# Editing a nanobody against a Clostridium DUF6514 protein

The starting design was a 116-residue nanobody that sat across helices and strands of a DUF6514 family protein from Clostridium, mainly through CDR1 and CDR2. All structures and binding effects here were computed, not measured.

Target: MVIETLKCNCNNDGENLEYIYRLVQRDLRMDNNGESFCIKAYGIEVESKVRDNEKNVQAFKEEIKYITPYKYKGSQLLHMLEKNMVSPVHLIDVAEEVVEEYYKDFDKELYAQFEKITV

Starting nanobody: QVQLQESGGGLVQAGGSLRLSCAASGNTFRIRYTGWYRQAPGKEREFVAGILFSFPFYADSVKGRFTISRDNAKNTVYLQMNSLKPEDTAVYYCAAPTMLSDDKYWGQGTQVTVSS

Structure prediction before any mutation:
């Protein structure tokens, strides 16, 4: 489910490109040996389109499906990507360090859900 | 683009121990889950243990005997198998979806044989 969308326009070698940045909410599900649980996760999709007078031609799209369980951290990363006009080709490289740091948040959410089930 | 390689299998006497490794290489961007599965001859592949981020899960048949752990710096997941039984004899596989897709990547397997 798309939660937030940002757009920017770029001129690259005489071509007008539109970058579209989407914050996407997904369920991260796990079913193993009769155990199941679900946490909300936020991902980012970046799309580039050639913008012209008559139609858009999709050039490239990239995404990271599961970045953080926290909407505000996902939104902060989304705005940083848009502010720096990050293309789909560079999404994974630019986001790598931030996503590495965000892993601890998934552990916190898993422990919190596990405590609710066992109490 | 992700390749998984299991290692650490072998022949061991009942009551013994082995440590399996699942090393990931290639485009390993944010493997979120790694699971260990095993398949004995003529049987379906069954879940043994998994680790989602840092949170471990175990099949009932191995709880208390097996321990799963992760070393993110090495992109490697370990399965420490203690108090091994002949029933644990199987080919052990690791599998991992990534944060980029729900597609699961499988290793080629490592044989574990537990003798009486």
């Amino acid at each position: 489910m798309v939660i937030e969308t940002l757009k920017c326009n770029c001129n690259n070698d005489g071509e007008n490109l539109e970058y579209i940045y989407r914050l996407v909410q997904r369920d991260l599900r796990m079913d193993n040996n009769g155990e199941s649980f679900c946490i909300k996760a936020y991902g980012i999709e970046v799309e580039s389109k050639v913008r012209d007078n008559e139609k858009n031609v999709q050039a490239f799209k990239e995404e990271i499906k599961y970045i953080t369980p926290y909407k505000y951290k996902g939104s902060q990363l989304l705005h940083m990507l848009e502010k720096n006009m990050v293309s789909p080709v560079h999404l994974i490289d630019v986001a790598e360090e931030v996503v590495e740091e965000y892993y601890k948040d998934f552990d916190k959410e898993l422990y919190a859900q596990f405590e609710k089930i066992t109490v | 683009q992700v390749q998984l390689q299991e290692s650490g299998g072998g022949l061991v006497q009942a009551g013994g121990s082995l440590r399996l490794s699942c090393a990931a290489s290639g485009n390993t961007f944010r493997i979120r889950y790694t699971g260990w599965y095993r398949q004995a001859p003529g049987k379906e592949r069954e879940f043994v243990a998994g680790i989602l981020f840092s949170f471990p899960f175990y099949a009932d048949s191995v709880k208390g005997r097996f321990t799963i752990s992760r070393d993110n710096a090495k992109n490697t997941v370990y399965l420490q198998m203690n108090s091994l039984k002949p029933e644990d004899t199987a080919v052990y596989y690791c599998a991992a979806p990534t944060m980029l897709s729900d597609d699961k990547y499988w290793g080629q397997g490592t044989q574990v044989t537990v003798s009486s």

Numbering is sequential along each chain, with no antibody scheme. In CDR1, Phe29 lay against target Ile64, Ile92, Glu96 and Val99, and Arg30 against target Val99 and Tyr103. CDR2 covered a largely hydrophobic surface: Leu52, Phe53, Phe55 and Phe57 together met target Leu28, Met30, Phe37, Tyr103, Phe106, Leu110, Tyr111 and Phe114. Hydrogen bonds joined binder Tyr33 to target Asn32 and binder Ser54 to target Asp107.

Every edit was made to the nanobody. Each round was built on and compared with the reference, the best design so far.

## Round 1: Leu100 to Phe, Asp102 to Tyr

With these two aromatics in CDR3, the nanobody was predicted to bind worse. The original residues had only grazed the target, Leu100 at Glu63 and Lys65, Asp102 at Lys65 and Tyr66. The variant could not be placed reliably, so its contacts offered no explanation.

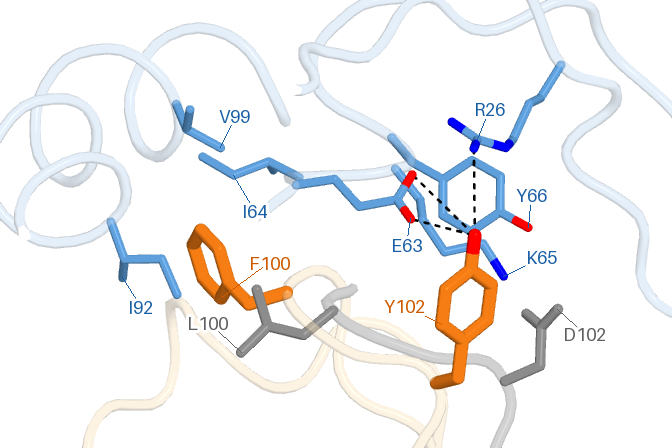
Leu100 to Phe and Asp102 to Tyr near target Glu63, Lys65 and Tyr66, with old side chains gray, new ones orange and target residues blue. Dashes in these pictures mark polar contacts in a single prediction; the text follows the consensus of the predictions, so the two can differ.

## Round 2: Arg30 to Val, Leu52 to Asp

This pair made binding less likely, by the model, and the resulting pose was uncertain. Leu52 had rested on target Met30, Phe37 and Leu110, plausibly a poor place to bury a carboxylate. Shortening Arg30 may also have cost contact with target Val99 and Tyr103.

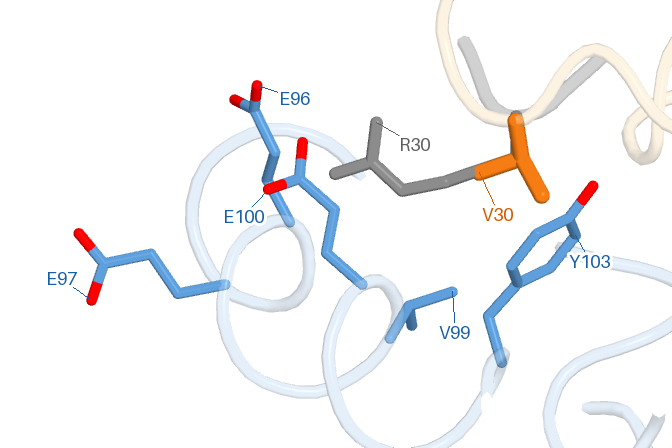
Arg30 to Val beside target Glu96, Val99, Glu100 and Tyr103.

## Round 3: Ser54 to Leu, Phe57 to Tyr

The design carrying both CDR2 edits was predicted to bind worse. No dependable pose emerged, but leucine could not have reproduced the serine hydroxyl's bond to target Asp107. What tyrosine did where Phe57 had met target Met30 and Phe37 remained unclear.

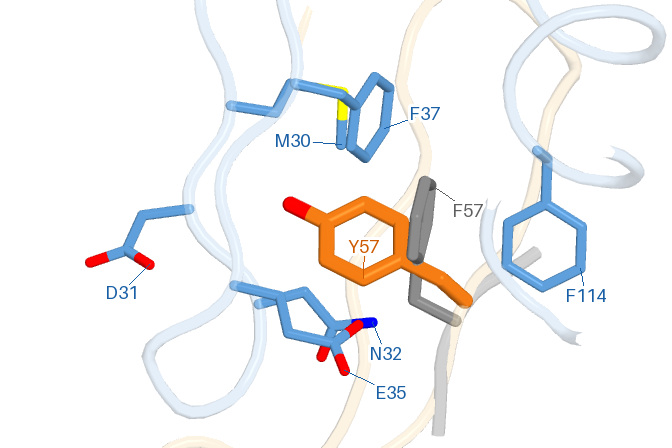
Phe57 to Tyr with target Met30, Asn32, Glu35 and Phe37.

## Round 4: Leu52 to Arg, Phe55 to Tyr, Asp102 to Glu

By the model, this variant was less likely to bind, and the starting design remained the reference. Its placement was unreliable. A charge at 52 and a hydroxyl at 55 may have suited the hydrophobic surface around target Leu110 poorly, though neither was separated from the edit at 102.

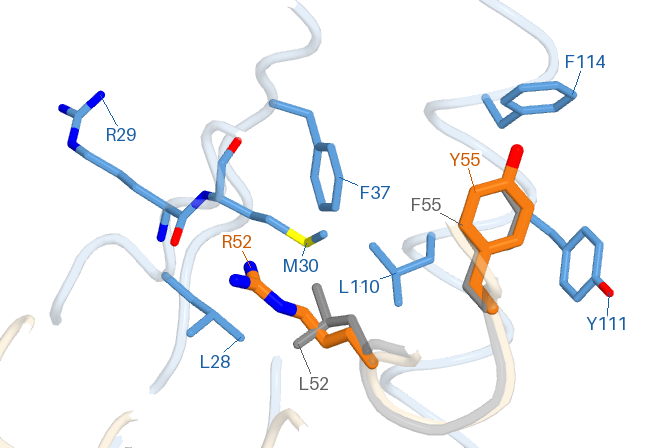
Phe55 to Tyr and Leu52 to Arg, laid onto the earlier pose, near target Met30, Phe37 and Leu110.

## Round 5: Arg32 to Tyr, Leu52 to Phe

With these two rings, the nanobody was predicted to bind better and became the reference. Tyr32 kept the arginine's contact with target Tyr66 and added Leu28. Phe52 retained target Met30 and Leu110 while trading Phe37 for Leu28. The rings thus converged on one leucine, suggesting fuller hydrophobic burial, although neither edit could be credited alone. Elsewhere, binder Phe29 reached target Ala95, and Tyr58 gained a backbone hydrogen bond with target Asn33.

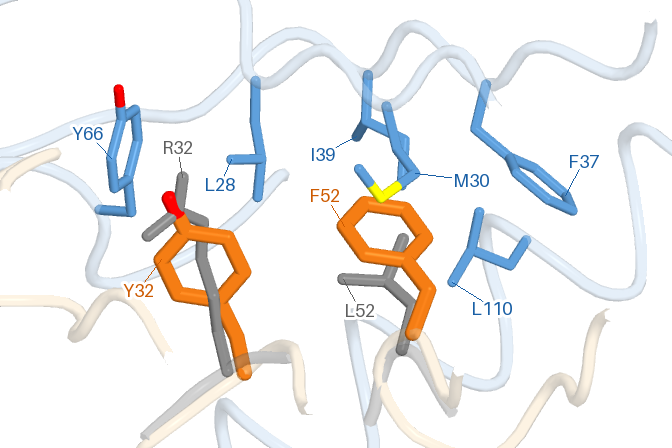
Leu52 to Phe and Arg32 to Tyr around target Leu28, Met30, Tyr66 and Leu110.

## Round 6: Phe53 to Trp, Phe55 to Val

Predicted binding was worse with this pair. Trp53 held target Tyr103 and Phe106 but lost Leu28, Leu110 and the backbone hydrogen bond with Tyr103. Val55 touched target Leu110 and Tyr111, as phenylalanine had. The larger indole was therefore the likelier misfit, perhaps shifting the nanobody, since Phe29 also left target Ala95 and Val99.

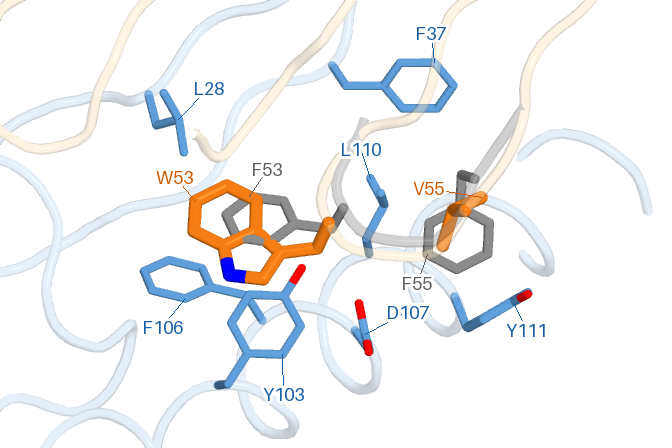
Phe53 to Trp and Phe55 to Val with target Leu28, Tyr103, Phe106 and Leu110.

## Round 7: Phe57 to Ser, Pro97 to Met

This combination was predicted to bind far better and was carried forward. Phe57 had leaned on target Glu35 and Phe37, whereas the small serine hydrogen-bonded to Asn32. Position 97 made no consistent target contact before or after.

CDR1 also engaged more fully: Phe29 reached target Ile67, Arg30 formed a salt bridge with target Glu96, and Ile31 gained a backbone hydrogen bond with target Tyr103. Removing the ring, releasing proline's constraint on CDR3, or both may have let the nanobody settle.

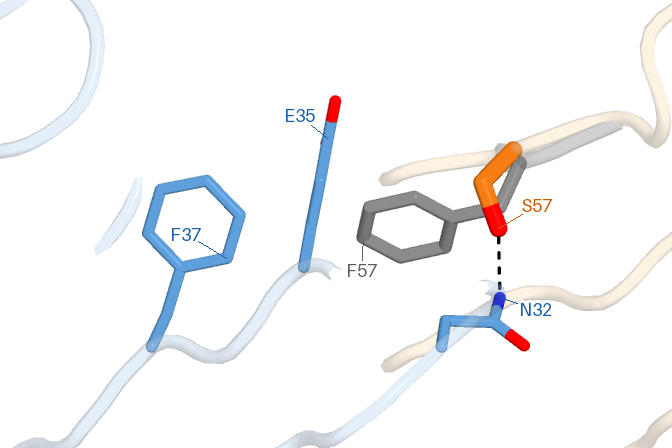
Phe57 to Ser beside target Asn32, Glu35 and Phe37.

## Round 8: Phe29 to Met, Phe55 to Val

Replacing both rings left the design less likely to bind, by the model. Met29 kept only target Glu96, giving up Ile64, Ile67, Ile92, Ala95 and Val99, and binder Arg30 lost its salt bridge. Val55 added target Phe37 and Leu110 to Phe114, so the damage probably came from position 29, where a flexible chain replaced a broad ring.

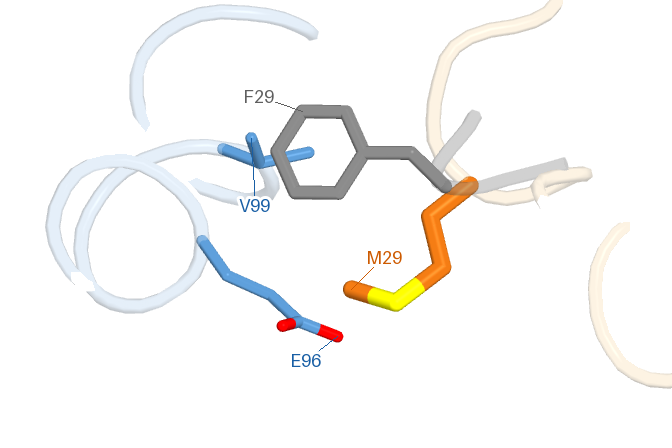
Phe29 to Met near target Glu96 and Val99, with the old binder laid onto the new pose.

## Round 9: Phe53 to Ile, Ser57 to Tyr, Ser101 to Asp

Together these edits gave worse predicted binding. Ile53 stayed on the target helix from Tyr103 to Leu110 but no longer reached across to Leu28. Tyr57 exchanged the hydrogen bond for packing against target Asn32, Glu35 and Phe37, while Asp101 remained peripheral. The recent CDR1 contacts with target Ile67 and, through the salt bridge, Glu96 disappeared, consistent with a ring at 57 disturbing the fit.

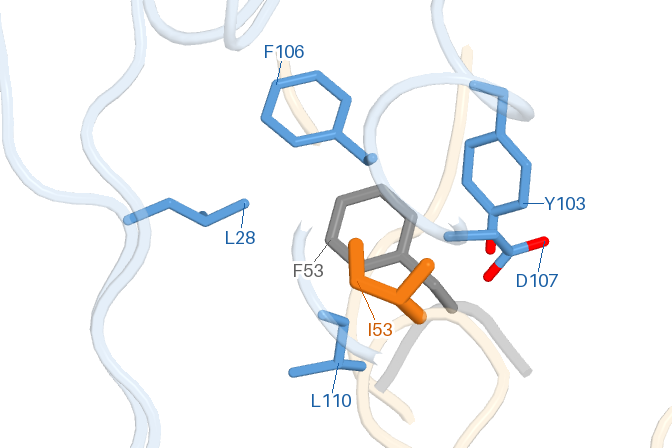
Phe53 to Ile among target Leu28, Tyr103, Phe106, Asp107 and Leu110.

## Round 10: Phe52 to Ile, Leu100 to Trp

The model rated this variant far less likely to bind. Ile52 still met target Met30 and added Asn32. Trp100 kept target Ile64 but lost Ile92 and the main-chain hydrogen bond with Lys65. Binder Phe29 also withdrew from target Ile67 and Ile92, so the bulky indole may have crowded a patch shared by CDR1 and CDR3.

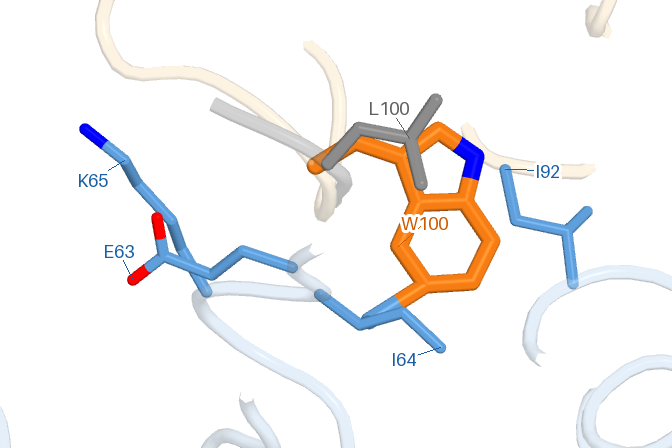
Leu100 to Trp with target Glu63, Ile64, Lys65 and Ile92.

## Round 11: Phe29 to Arg, Ile31 to Trp, Phe53 to Ile

With these three edits, the nanobody was predicted to bind far worse. Arg29 formed a salt bridge with target Glu96 but otherwise touched only Ile92, probably a poor exchange for a buried ring. Trp31 preserved the backbone bond with target Tyr103, and Ile53 again lost target Leu28. Backbone hydrogen bonds with target Asp107 and Lys65 also went.

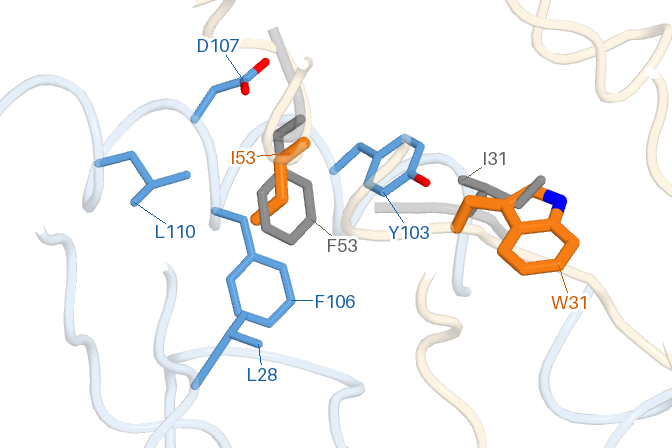
Phe53 to Ile and Ile31 to Trp near target Leu28, Tyr103 and Phe106.

## Round 12: Gly50 to Phe, Ser54 to Gly

Predicted binding was essentially unchanged, and the reference stayed. Phe50 found new contacts with target Met30 and Asn32. Gly54 kept the backbone hydrogen bond with target Asp107 but lost the one made by the hydroxyl. Gains and losses may have cancelled, or both may have mattered little.

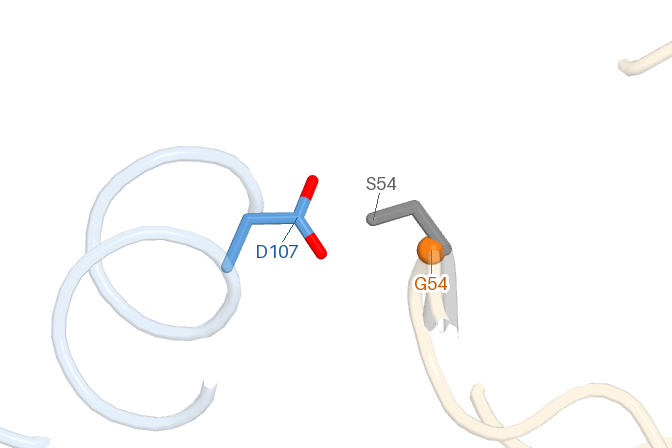
Ser54 to Gly beside target Asp107.

## Round 13: Asn27 to Tyr, Phe52 to Arg

This design was less likely to bind, by the model. Position 27 stayed off the interface. Arg52 lay on target Met30 and paired with Asp31, but binder Arg30 lost its own salt bridge and Phe29 left target Ile67 and Ala95. The new ion pair apparently did not repay a looser CDR1.

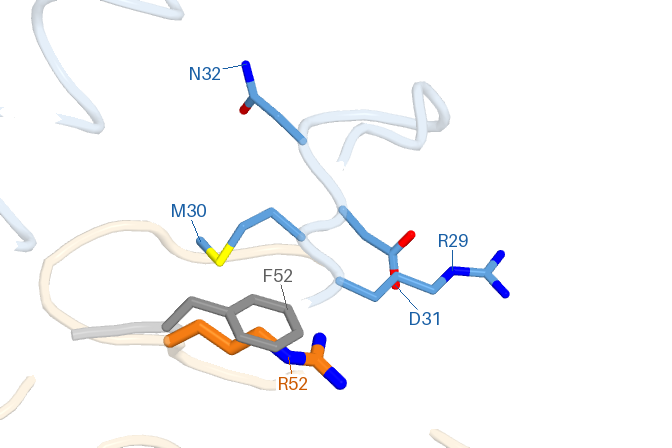
Phe52 to Arg with target Arg29, Met30, Asp31 and Asn32.

## Round 14: Ser57 to Asn, Met99 to Leu, Leu100 to Arg

The variant was predicted to bind about as well as the reference and was not kept. Asn57 remained against target Asn32. Leu99 lost target Ile67, Val99 and Tyr103, while Arg100 traded target Ile64 for a salt bridge with Glu62. The main-chain bonds from CDR3 to target Lys65 and Tyr66 survived, which may explain the tolerance.

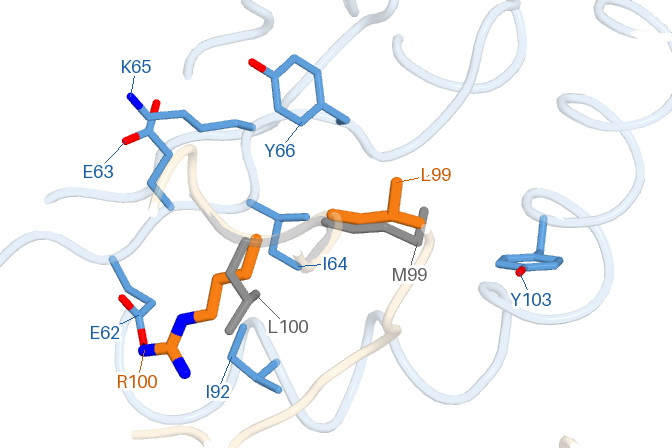
Met99 to Leu and Leu100 to Arg near target Glu62, Ile64, Lys65 and Tyr66.

## Round 15: Tyr32 to Glu, Ser57 to Val

Far worse binding was predicted for this pair. Glu32 kept target Tyr66 but lost Leu28, and Val57 touched target Asn32 without the hydrogen bond. Either mismatch could have been responsible: a charge where a ring had covered a leucine, or a nonpolar group facing an amide.

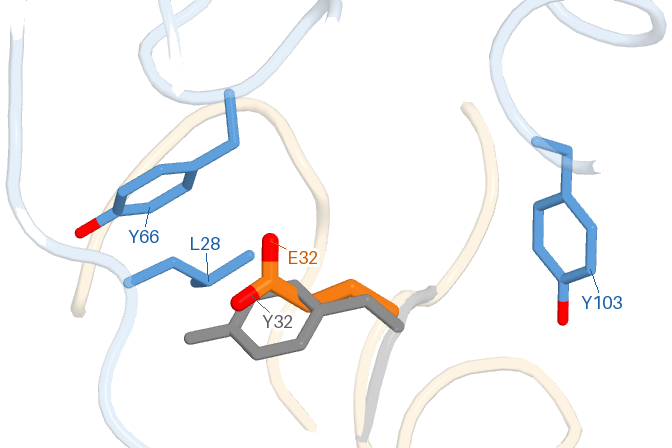
Tyr32 to Glu with target Leu28, Tyr66 and Tyr103.

## Round 16: Thr28 to Ile, Phe55 to Leu, Asp102 to Phe

By the model, this design was more likely to bind, and it became the reference. Ile28, like threonine, had no lasting target contact. Leu55 added target Phe37 to Phe114. Phe102 gave up the aspartate's salt bridge with target Lys65 and hydrogen bond with Tyr66, lying instead against both residues and Arg26.

A ring can cover the aliphatic stems of lysine and arginine, which may have helped, though no edit was isolated. Binder Tyr33 also regained its hydrogen bond with target Asn32, while Leu100 lost its main-chain bond with target Lys65.

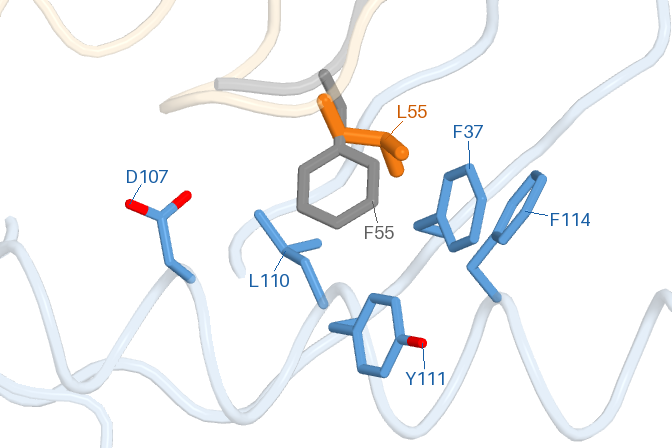
Phe55 to Leu among target Phe37, Leu110, Tyr111 and Phe114.

## Round 17: Phe52 to Leu, Met99 to Gln

This variant was predicted to bind far worse. Leu52 no longer reached target Leu28. Gln99 still hydrogen-bonded to the target backbone at Lys65 and Tyr66 but left Tyr103 and Phe106, an aromatic surface that probably suited an amide less than methionine or leucine. Binder Phe29 also lost packing, and Arg30 its salt bridge with target Glu96.

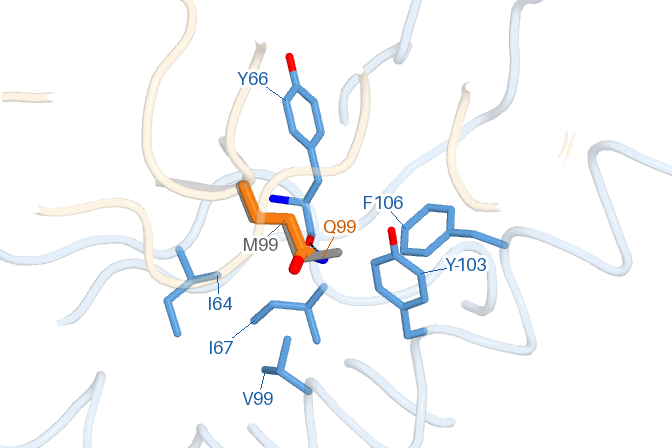
Met99 to Gln near target Tyr66, Tyr103 and Phe106.

## The final design

The best design came from round 16 and was predicted to bind far better than the start, with a confidently modelled interface. It carried Thr28 to Ile, Arg32 to Tyr, Leu52 to Phe, Phe55 to Leu, Phe57 to Ser, Pro97 to Met and Asp102 to Phe.

Final nanobody: QVQLQESGGGLVQAGGSLRLSCAASGNIFRIYYTGWYRQAPGKEREFVAGIFFSLPSYADSVKGRFTISRDNAKNTVYLQMNSLKPEDTAVYYCAAMTMLSFDKYWGQGTQVTVSS

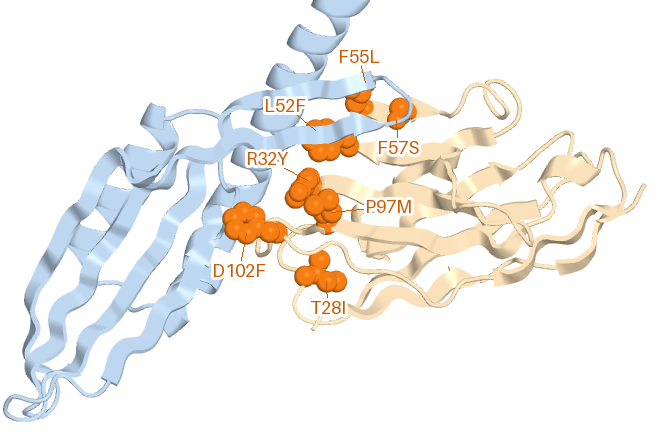
The final complex, with the target pale blue, the binder pale orange and side chains that differ from the start as orange spheres.

## What this target wants from a binder

The predictions favored broad hydrophobic coverage. Binder Phe29 filled the patch around target Ile64, Ile67, Ile92 and Val99, while Tyr32, Phe52 and Phe53 gathered around target Leu28. Leu55 covered target Phe37 and Phe114. In CDR3, the preferred arrangement had a nonpolar residue at 99, its backbone paired with target Lys65 and Tyr66, and Phe102 alongside.

Polar contacts completed the modelled interface: Arg30 with target Glu96 and Glu100, Tyr33 with target Asn32, and Ser54 with target Asp107. A small polar residue was favored at 57.

The predictions disfavored charge at 52, glutamate at 32, glutamine at 99, tryptophan at 53 or 100, and loss of the rings at 29 and 53, even when a new salt bridge formed. Because edits always came in groups, these preferences remained inferences.